Design review of an antibody Fv against Veillonella NusB

The target was NusB from Veillonella, a bacterial transcription antitermination protein. Its site combined helical surfaces, which offered aromatic, aliphatic and polar side chains, with loops carrying acidic residues and prolines.

Target sequence: MRTKKNRREARQYAFQLLFANEFHSDQVDVQFPEGDIPKDMDTEYAKSIVQGVLANQNTLDQQLQPFCKSRKVEHLDKVDRTILRLALWEMTNDRESLEPSIAINEAIQLAKVFGSDASYKLVNAILDAYNKSK

Starting Fv sequence: VH: QLQLQESGPGLVKPSETLTLTCTVSGGSISSGIYFWVWIRQPPGKGLEWIGHILGGGSTDYNPSLKSRVTVSVDTSKNQFSLKLNSVAATDTALYYCARESLILLDPGIYIWGQGTLVTVSS VL: QSALTQPASVSGSPGQSITISCTGTSSDIGLYDFVSWYQQHPGKAPELMIYKVSNRPSGVSDRFSGSKSGNTASLTISGLQAEDEADYYCSSYARRFRWVFGGGTKLTVL

Structure prediction before any mutation:
């Protein structure tokens, strides 16, 4: 039995809830399911991601926009933009920000699981440009 | 205890549209973390993943069937449906509905319906 | 889209161990650790036996084990019993929420 909580699983869980939320357009507060969740997953970290991204979505989108070239954030593929919002929140949140290189690597892992063949390159390019502009 | 039950015609003529419905009981189809999936098995052959829908409406389909298939959800009836256009004899199969867990939730298809046989014949 | 390749049949005697292979590509089995195995008895719906390559759902015997190397996943059944006679299917995640099945393997217990 592992004693440490798994944050990679927490990101995958948070991503899926945020992505599903794109299709329930009226919900601001995503309900976390009871049961059927991995014992090892850091559930509190997953909740913090979901709540943080939803509460700060407009700010996150404004911060991403300059690095999306001619495309509006609202017109990005929903998988790609969900990953970008999640990663940017992890890099920038007031409470427990992640080192940019770690956050970008984890975003690439999400893109490899959930995105298209091109997703991880796009995600890497946007987040790397954001990080270098600071 | 979650249960799934397929319903629909047992016999469909070639070139017509097959519509199957899966009724979900003992749980909500609106759950945000499960895909509701259709899988078929031609007589004496293997399983073929057709496609699925996330409870809020996102769909993904088997590329070989994508041009003919639509999966939809009716939350008011707690049902999801398969529509397969322009059927041919090769679409004769046992059709299952099932609930597929997202990768996060230890992925796999844990809950299957009983299956319903659809024969395509003139 | 690309099917996973399984042997059409395997056989073994009671008490023996057998292994069923499932070969995919670097875009599915080779890339992801999301391989599942299903057992299907005649006239019944499939039952999940292994998920995430090697994990057993609650209630599945520890005689069933899974592994993967490169683009090939394997299901091993030890202590073979008559009730293990069934069709076995592997399944792998294939990017962007899609899944593919193998062609199936008929296990005969002699």
């Amino acid at each position: 039995m592992r004693t440490k909580k798994n944050r990679r699983e927490a990101r995958q869980y948070a991503f899926q809830l945020l992505f599903a939320n794109e299709f329930h357009s009226d919900q601001v507060d995503v309900q976390f399911p009871e049961g059927d969740i991995p014992k090892d997953m850091d559930t509190e970290y997953a909740k913090s991601i979901v709540q943080g991204v939803l509460a700060n979505q407009n700010t996150l989108d404004q911060q991403l926009q300059p690095f999306c070239k001619s495309r509006k954030v609202e017109h990005l593929d929903k998988v790609d933009r969900t990953i970008l919002r999640l990663a940017l929140w992890e890099m920038t949140n007031d409470r427990e920000s992640l080192e940019p290189s770690i956050a970008i690597n984890e975003a690439i892992q999400l893109a490899k699981v959930f995105g298209s063949d091109a997703s991880y390159k796009l995600v890497n390019a946007i987040l790397d440009a954001y990080n270098k502009s600071k | 205890q979650l249960q799934l039950q397929e319903s629909g015609p047992g016999l469909v003529k070639p070139s017509e549209t097959l519509t199957l419905t899966c009724t979900v009981s003992g749980g909500s189809i609106s759950s945000g973390i499960y895909f509701w999936v259709w899988i078929r098995q031609p007589p004496g052959k293997g399983l073929e993943w057709i496609g699925h829908i996330l409870g809020g409406g996102s769909t993904d389909y088997n590329p070989s069937l994508k041009s003919r298939v639509t999966v939809s959800v009716d939350t008011s009836k707690n049902q999801f449906s398969l529509k397969l256009n322009s059927v041919a004899a090769t679409d004769t199969a046992l059709y299952y509905c099932a609930r597929e867990s997202l990768i996060l939730l230890d992925p796999g298809i844990y809950i299957w319906g009983q299956g319903t046989l659809v024969t395509v014949s003139s | 889209q690309s099917a996973l390749t399984q042997p059409a049949s395997v056989s073994g005697s009671p008490g023996q161990s057998i292994t069923i292979s499932c070969t995919g590509t670097s875009s599915d089995i080779g890339l992801y650790d999301f391989v599942s195995w299903y057992q299907q008895h005649p006239g019944k719906a499939p039952e999940l036996m292994i998920y995430k390559v090697s994990n057993r759902p609650s209630g599945v015997s520890d005689r069933f084990s899974g592994s993967k190397s490169g683009n090939t996943a394997s299901l091993t059944i030890s202590g073979l019993q008559a009730e293990d006679e069934a069709d076995y299917y592997c399944s792998s995640y294939a990017r962007r929420f899609r899944w593919v099945f193998g062609g199936g393997t008929k296990l005969t217990v002699l």

HC and LC mark the binder's heavy and light chains, and residues with neither label belong to the target. Numbering is sequential along each chain. All structures were modeled, and every statement about binding is a prediction drawn from them, not a measurement.

In the starting model, HC CDR3 lay against Q12, Y13 and Q16, HC CDR2 met F19, A20 and F23, and HC Y34 hydrogen-bonded to D36. LC CDR3 reached F19, V113, F114 and D117, among others. Each candidate was built from and compared with the template, the best design up to that point.

1. HC G32S added a small polar side chain to CDR1, where the glycine had only grazed A20. Predicted affinity was lower, and the starting Fv remained the template. The candidate could not be placed reliably on the target, so its contacts offered no explanation.

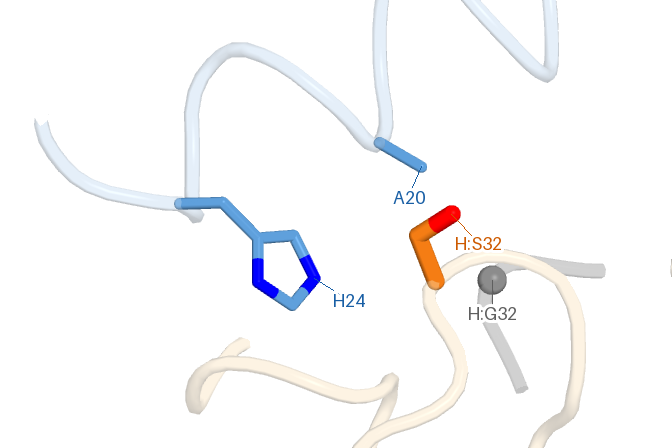
HC G32S is shown near A20 and H24, with the old side chain gray, the new one orange and target residues blue. Each close-up shows one of several predicted models, with close polar atoms joined by dashes; the text follows the consensus of the predictions, so the two can differ.

2. HC G32F put an aromatic ring at the same position beside A20. This substitution was expected to enhance affinity, and the candidate became the template. The ring rested against A20, H24 and V30, while LC Y32 gained packing on V113. Covering surface that glycine could not reach probably contributed.

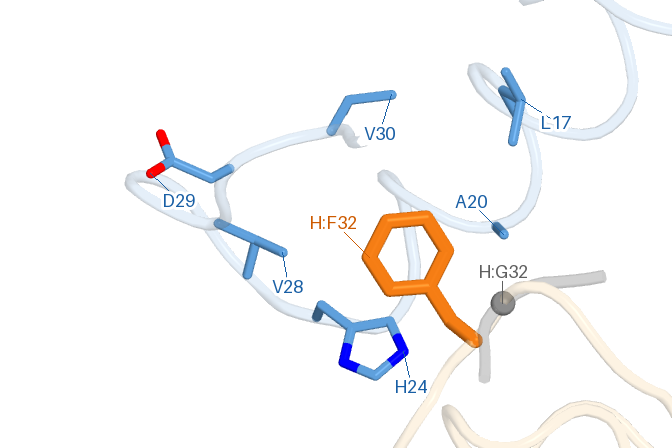
HC G32F is shown with L17, A20, H24 and V30.

3. HC L105T was combined with LC Y32F/F97M. In the template, HC L105 lay against P38, LC Y32 touched V113 and hydrogen-bonded to the K112 backbone, and LC F97 contacted F19 and F114. The candidate scored below the template and was dropped. Threonine scarcely reached P38 and the K112 bond disappeared, although methionine kept both aromatic partners. The pose also shifted and HC Y34 lost its bond to D36, so no single cause stood out.

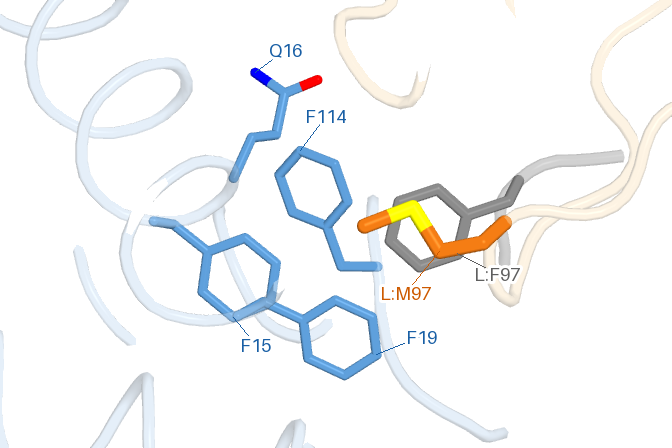
LC F97M is shown among F15, Q16, F19 and F114.

4. HC F35Y/I103L and LC Y32F changed two residues that brushed Q16 and the tyrosine that engaged K112 and V113. Predicted affinity was higher, and all three were carried forward. HC L103 made a backbone hydrogen bond to Q16 and packed against F114, while HC Y35 had no lasting target contact. LC F32 lay on K112 and V113 without a hydrogen bond, and HC Y34 lost its bond to D36. Leucine's different branching may have seated CDR3 better, but its share was not isolated.

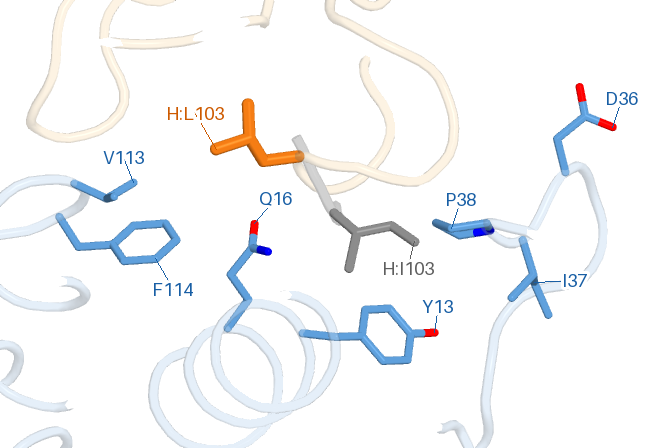
HC I103L is shown with Y13, Q16, P38 and F114.

5. LC F97M, now alone, replaced a CDR3 ring nestled among F15, F19, V79 and F114. It was predicted to weaken binding greatly, and the template stood. Methionine still touched the three phenylalanines but lost V79. A flexible thioether probably filled this aromatic pocket less well than a broad, rigid ring.

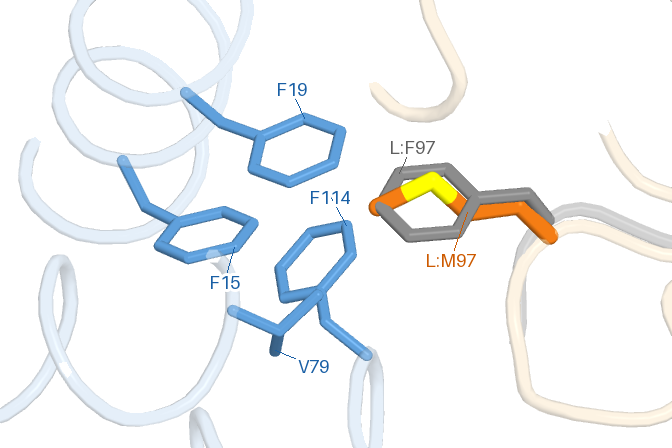
LC F97M is shown among F15, F19, V79 and F114.

6. HC F32I/L103Y came with LC F32E. Previously, HC F32 had covered A20, H24 and V30, HC L103 had engaged Q16 and F114, and LC F32 had rested on K112 and V113. Predicted affinity was lower, so none was kept. Isoleucine met L17 and H24, tyrosine turned to Y13 and P33, and glutamate hardly reached V113. Backbone bonding to Q16 passed to HC L102 and HC L104, and LC R95 lost its salt bridge with D117. Reduced packing around V113 and F114 was one plausible cost.

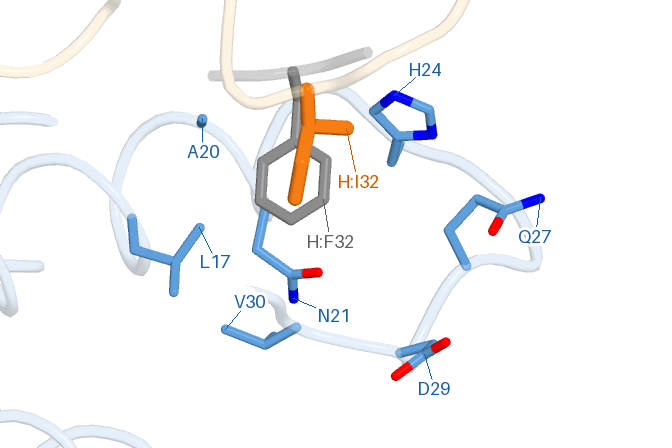
HC F32I is shown with L17, A20, H24 and V30.

7. LC R95D reversed the charge of the CDR3 residue paired with D117. The candidate scored far below the template and was discarded. No dependable pose emerged. Repulsion between the new carboxylate and D117 was a reasonable inference, though no modeled contact confirmed it.

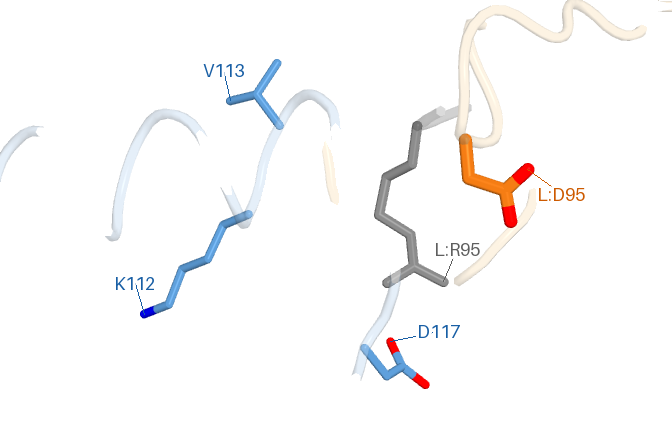
LC R95D is shown near K112, V113 and D117.

8. HC L102F/L104V was joined by LC F97Y. HC L102 had touched Y13 and Q16, HC L104 had spanned E9, Q12 and Y13, and LC F97 had occupied the aromatic pocket. The set was expected to reduce affinity and was not adopted. Both HC positions kept their partners, and HC F102 added L17, but LC Y97 lost F15 and V79. Its hydroxyl may have suited the nonpolar pocket poorly, although the substitutions were not separated.

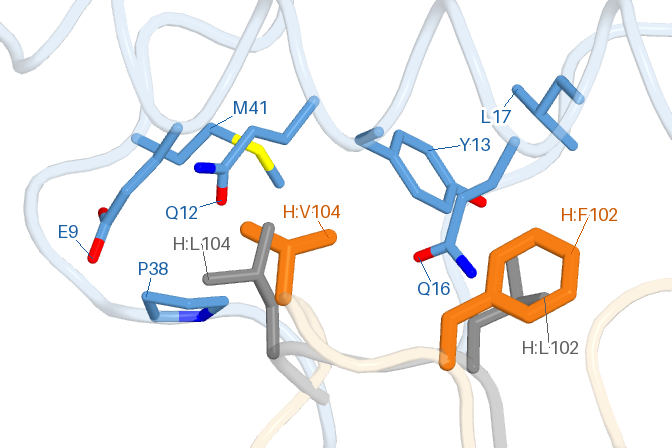
HC L102F/L104V is shown with E9, Q12, Y13, Q16 and L17.

9. HC L104N accompanied LC K52Y/R96S. The leucine had lain along E9, Q12 and Y13, the lysine had skimmed P38, and the arginine had touched S116 while bonding backbone to backbone with V113. Predicted affinity was much lower, and the template was retained. The binding pose was unresolved. Polar asparagine may have sacrificed useful packing, but either LC substitution could also have been responsible.

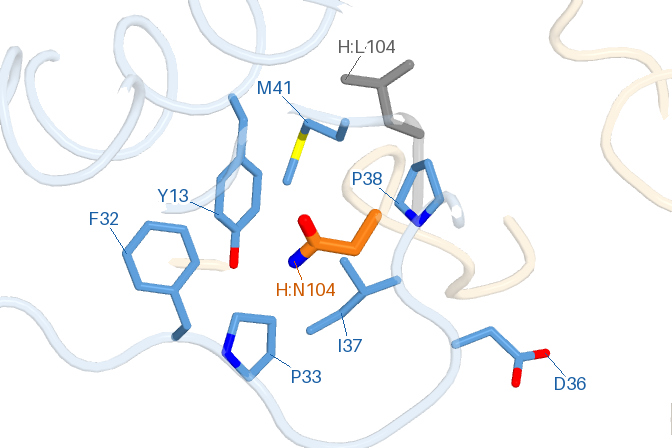
HC L104N is overlaid on the template's pose near Y13, P33, D36 and P38.

10. HC L103V was tested with LC Y51L/F97Y. HC L103 had contacted Q16 and F114, LC F97 had filled its pocket, and the framework residue LC Y51 had no persistent target partner. The combination was predicted to weaken binding sharply and was set aside. Without a trustworthy pose, the cause remained open, although this was another unfavorable set containing LC F97Y.

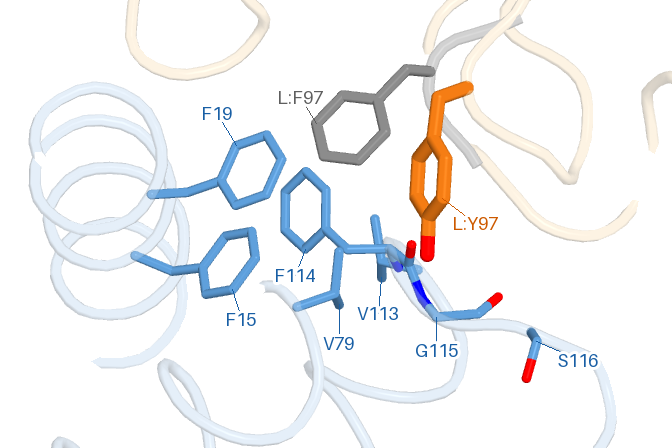
LC F97Y is overlaid on the template's pose among F15, F19, V79 and F114.

11. HC F32V/L104I and LC F34S replaced, respectively, the ring on A20, H24 and V30, the leucine along E9, Q12 and Y13, and a ring grazing Q12. The candidate scored below the template, which stayed. Valine reached H24 and V28, isoleucine exchanged Q12 for P38, and serine made no stable contact. HC L103 also lost its backbone bond to Q16, suggesting a less favorable seating of CDR3.

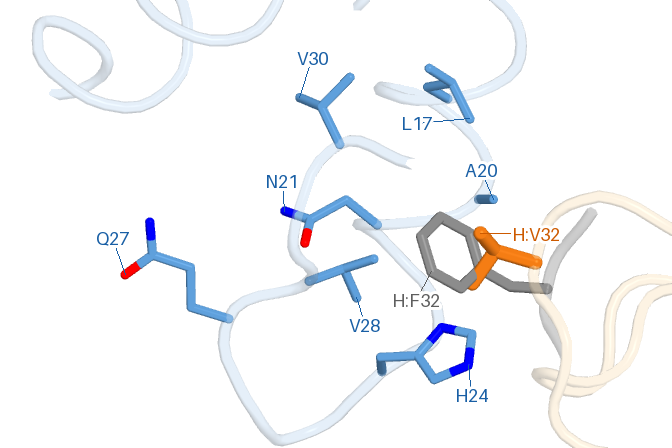
HC F32V is shown with A20, H24, V28 and V30.

12. HC I33L/L102F was paired with LC K52R. The isoleucine had rested on P33, the leucine on Y13 and Q16, and the lysine only lightly on P38. Predicted affinity was essentially unchanged, and the template was kept. HC L33 retained P33, while HC F102 touched Q16, F19 and A20. LC R52 packed against P38 and bonded to the D36 backbone. Backbone bonding to Q16 moved from HC L103 to its two neighbors, and HC L104 lost Q12, so gains and losses may have canceled.

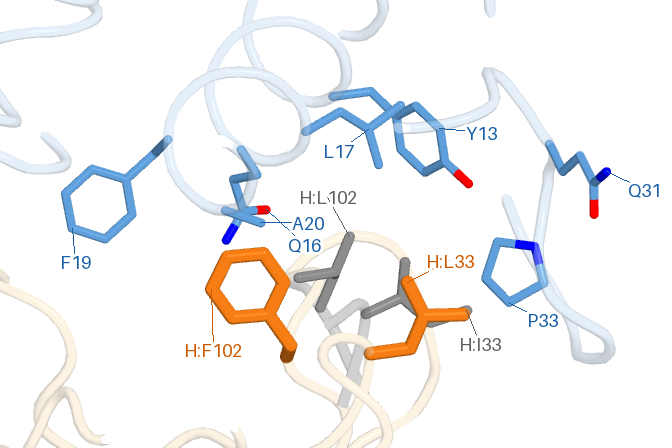
HC I33L/L102F is shown with Y13, Q16, F19, A20 and P33.

13. LC Y93F removed the hydroxyl from a CDR3 tyrosine that lay against V113 and hydrogen-bonded to its backbone. This was expected to reduce affinity greatly and was not kept. Phenylalanine lost both interactions and merely brushed F114. The hydroxyl probably both satisfied a target backbone group and held the ring in place.

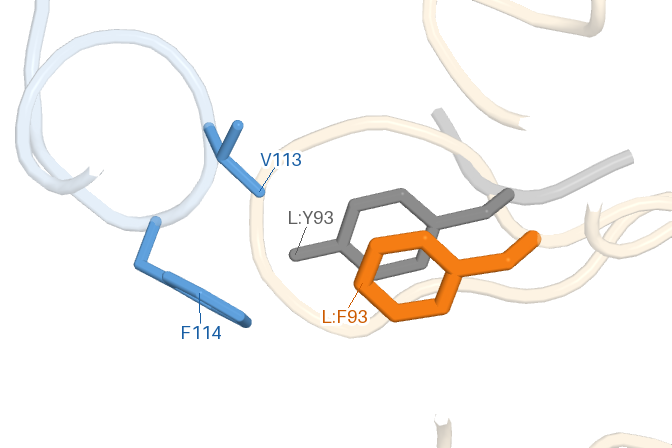
LC Y93F is shown beside V113 and F114.

14. HC F32S and LC L31G/R95G shortened three residues. HC F32 had covered A20, H24 and V30, LC L31 had lacked a steady partner, and LC R95 had formed the salt bridge with D117. Predicted affinity was higher, and this became the template. Serine only skimmed L17 and A20, LC G31 made no lasting contact, and LC G95 grazed V113, but HC Y34 regained its bond to D36. These sparse contacts explained little, though the glycines may have let the LC loops relax. Serine at HC 32 had been unfavorable in candidate 1, so its effect either depended on context or was outweighed here.

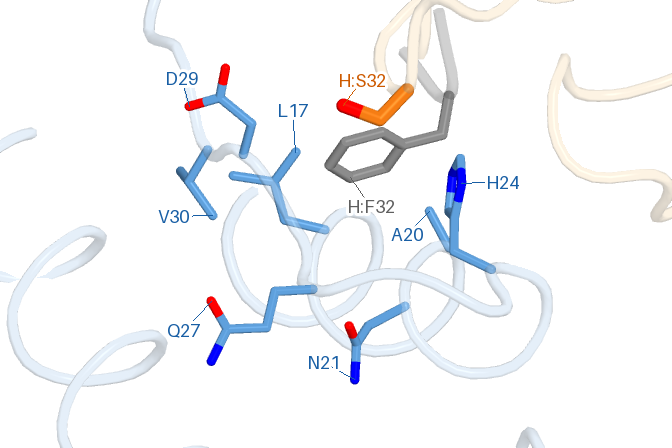
HC F32S is shown with L17, A20, H24 and V30.

15. HC S32M/I33L/S58Y changed a serine barely reaching L17 and A20, the isoleucine on P33, and a CDR2 serine against F23. The candidate scored about level with the template and did not replace it. Methionine spread over A20, N21, H24 and Q27, leucine kept P33, and tyrosine touched F19 and F23. HC Y34 lost its bond to D36, which may have offset the extra packing.

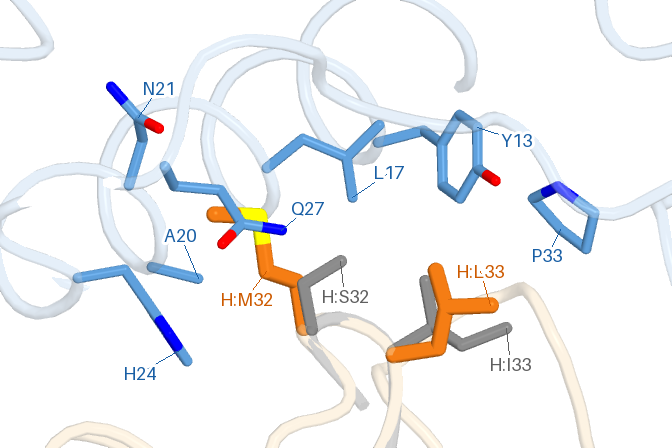
HC S32M/I33L is shown with A20, N21, H24, Q27 and P33.

16. HC Y34I/D106I came with LC R96E. Both HC residues had hydrogen-bonded to D36, the aspartate backbone to backbone, while LC R96 had lain over G115 and S116. The set was predicted to weaken binding and was dropped. Neither isoleucine held a target contact, glutamate kept S116 but sat close to D117, and LC F97 lost F15. Release of the D36 loop and repulsion between the acids were both plausible causes.

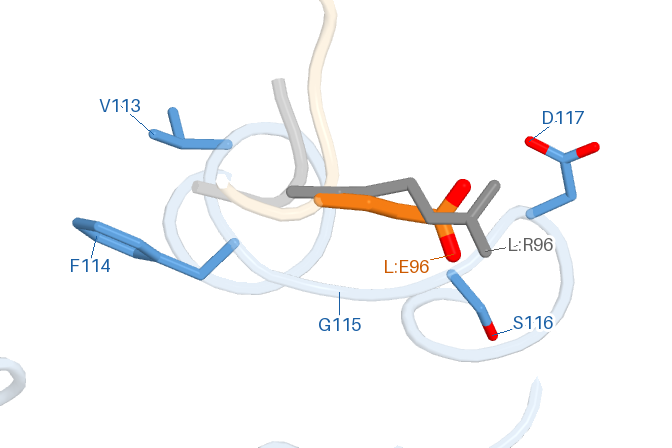
LC R96E is shown near G115, S116 and D117.

17. LC F32Y restored the original tyrosine where phenylalanine rested on V113. Predicted affinity was lower, and the template stood. Tyrosine kept V113 and recovered the bond to the K112 backbone, but HC Y34 and HC D106 both lost their bonds to D36. The local gain probably came at the expense of the fit elsewhere.

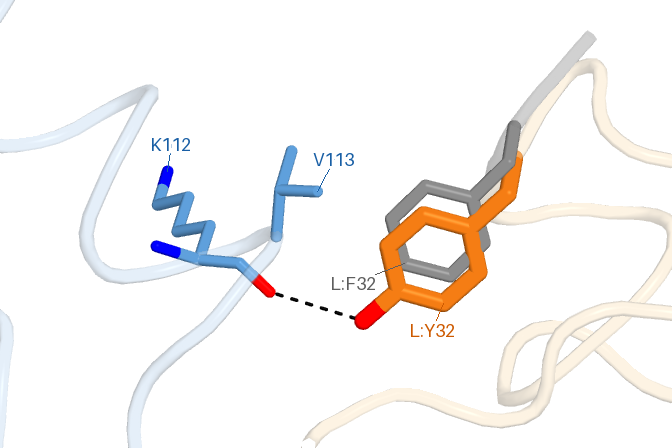
LC F32Y is shown beside K112 and V113.

The best design was candidate 14, whose predicted affinity was far higher than that of the starting Fv and whose interface was modeled with confidence. Relative to the start, it carried HC G32S/F35Y/I103L and LC L31G/Y32F/R95G.

Final Fv sequence: VH: QLQLQESGPGLVKPSETLTLTCTVSGGSISSSIYYWVWIRQPPGKGLEWIGHILGGGSTDYNPSLKSRVTVSVDTSKNQFSLKLNSVAATDTALYYCARESLLLLDPGIYIWGQGTLVTVSS VL: QSALTQPASVSGSPGQSITISCTGTSSDIGGFDFVSWYQQHPGKAPELMIYKVSNRPSGVSDRFSGSKSGNTASLTISGLQAEDEADYYCSSYAGRFRWVFGGGTKLTVL

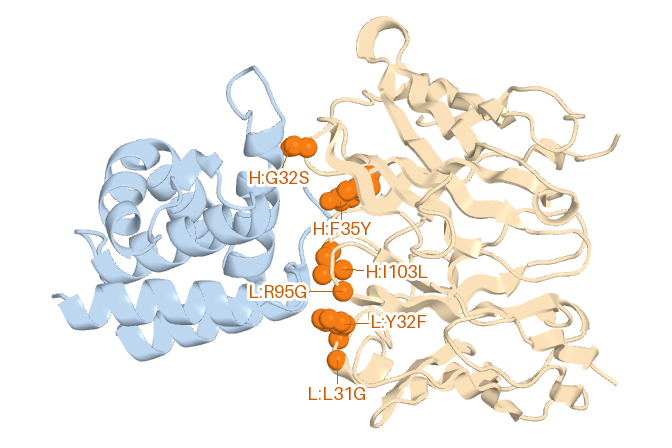
The final complex is shown with the target pale blue, the binder pale orange and the side chains that differ from the start as orange spheres.

The predictions most clearly favored two aromatic anchors: phenylalanine at LC 97 in the pocket of F15, F19, V79 and F114, and tyrosine at LC 93 bonding to the V113 backbone. At LC 32 they preferred phenylalanine to tyrosine, so each hydroxyl had to be judged by its effect on the whole interface. The best model also laid leucines at HC 102 to 105 across E9, Q12, Y13, Q16 and F114, with a backbone bond to Q16, and held D36 through HC Y34 and HC D106. Those positions were changed only in groups, so their individual needs were less certain.

Small residues were acceptable at HC 32, LC 31 and LC 95 when introduced together, and the D117 salt bridge was dispensable in that setting. Sets adding bulk at HC 58 or HC 102 brought no predicted gain. The predictions argued against methionine and probably tyrosine at LC 97, against removing the LC Y93 hydroxyl, and against acidic side chains near D117, clearly at LC 95 and possibly at LC 96.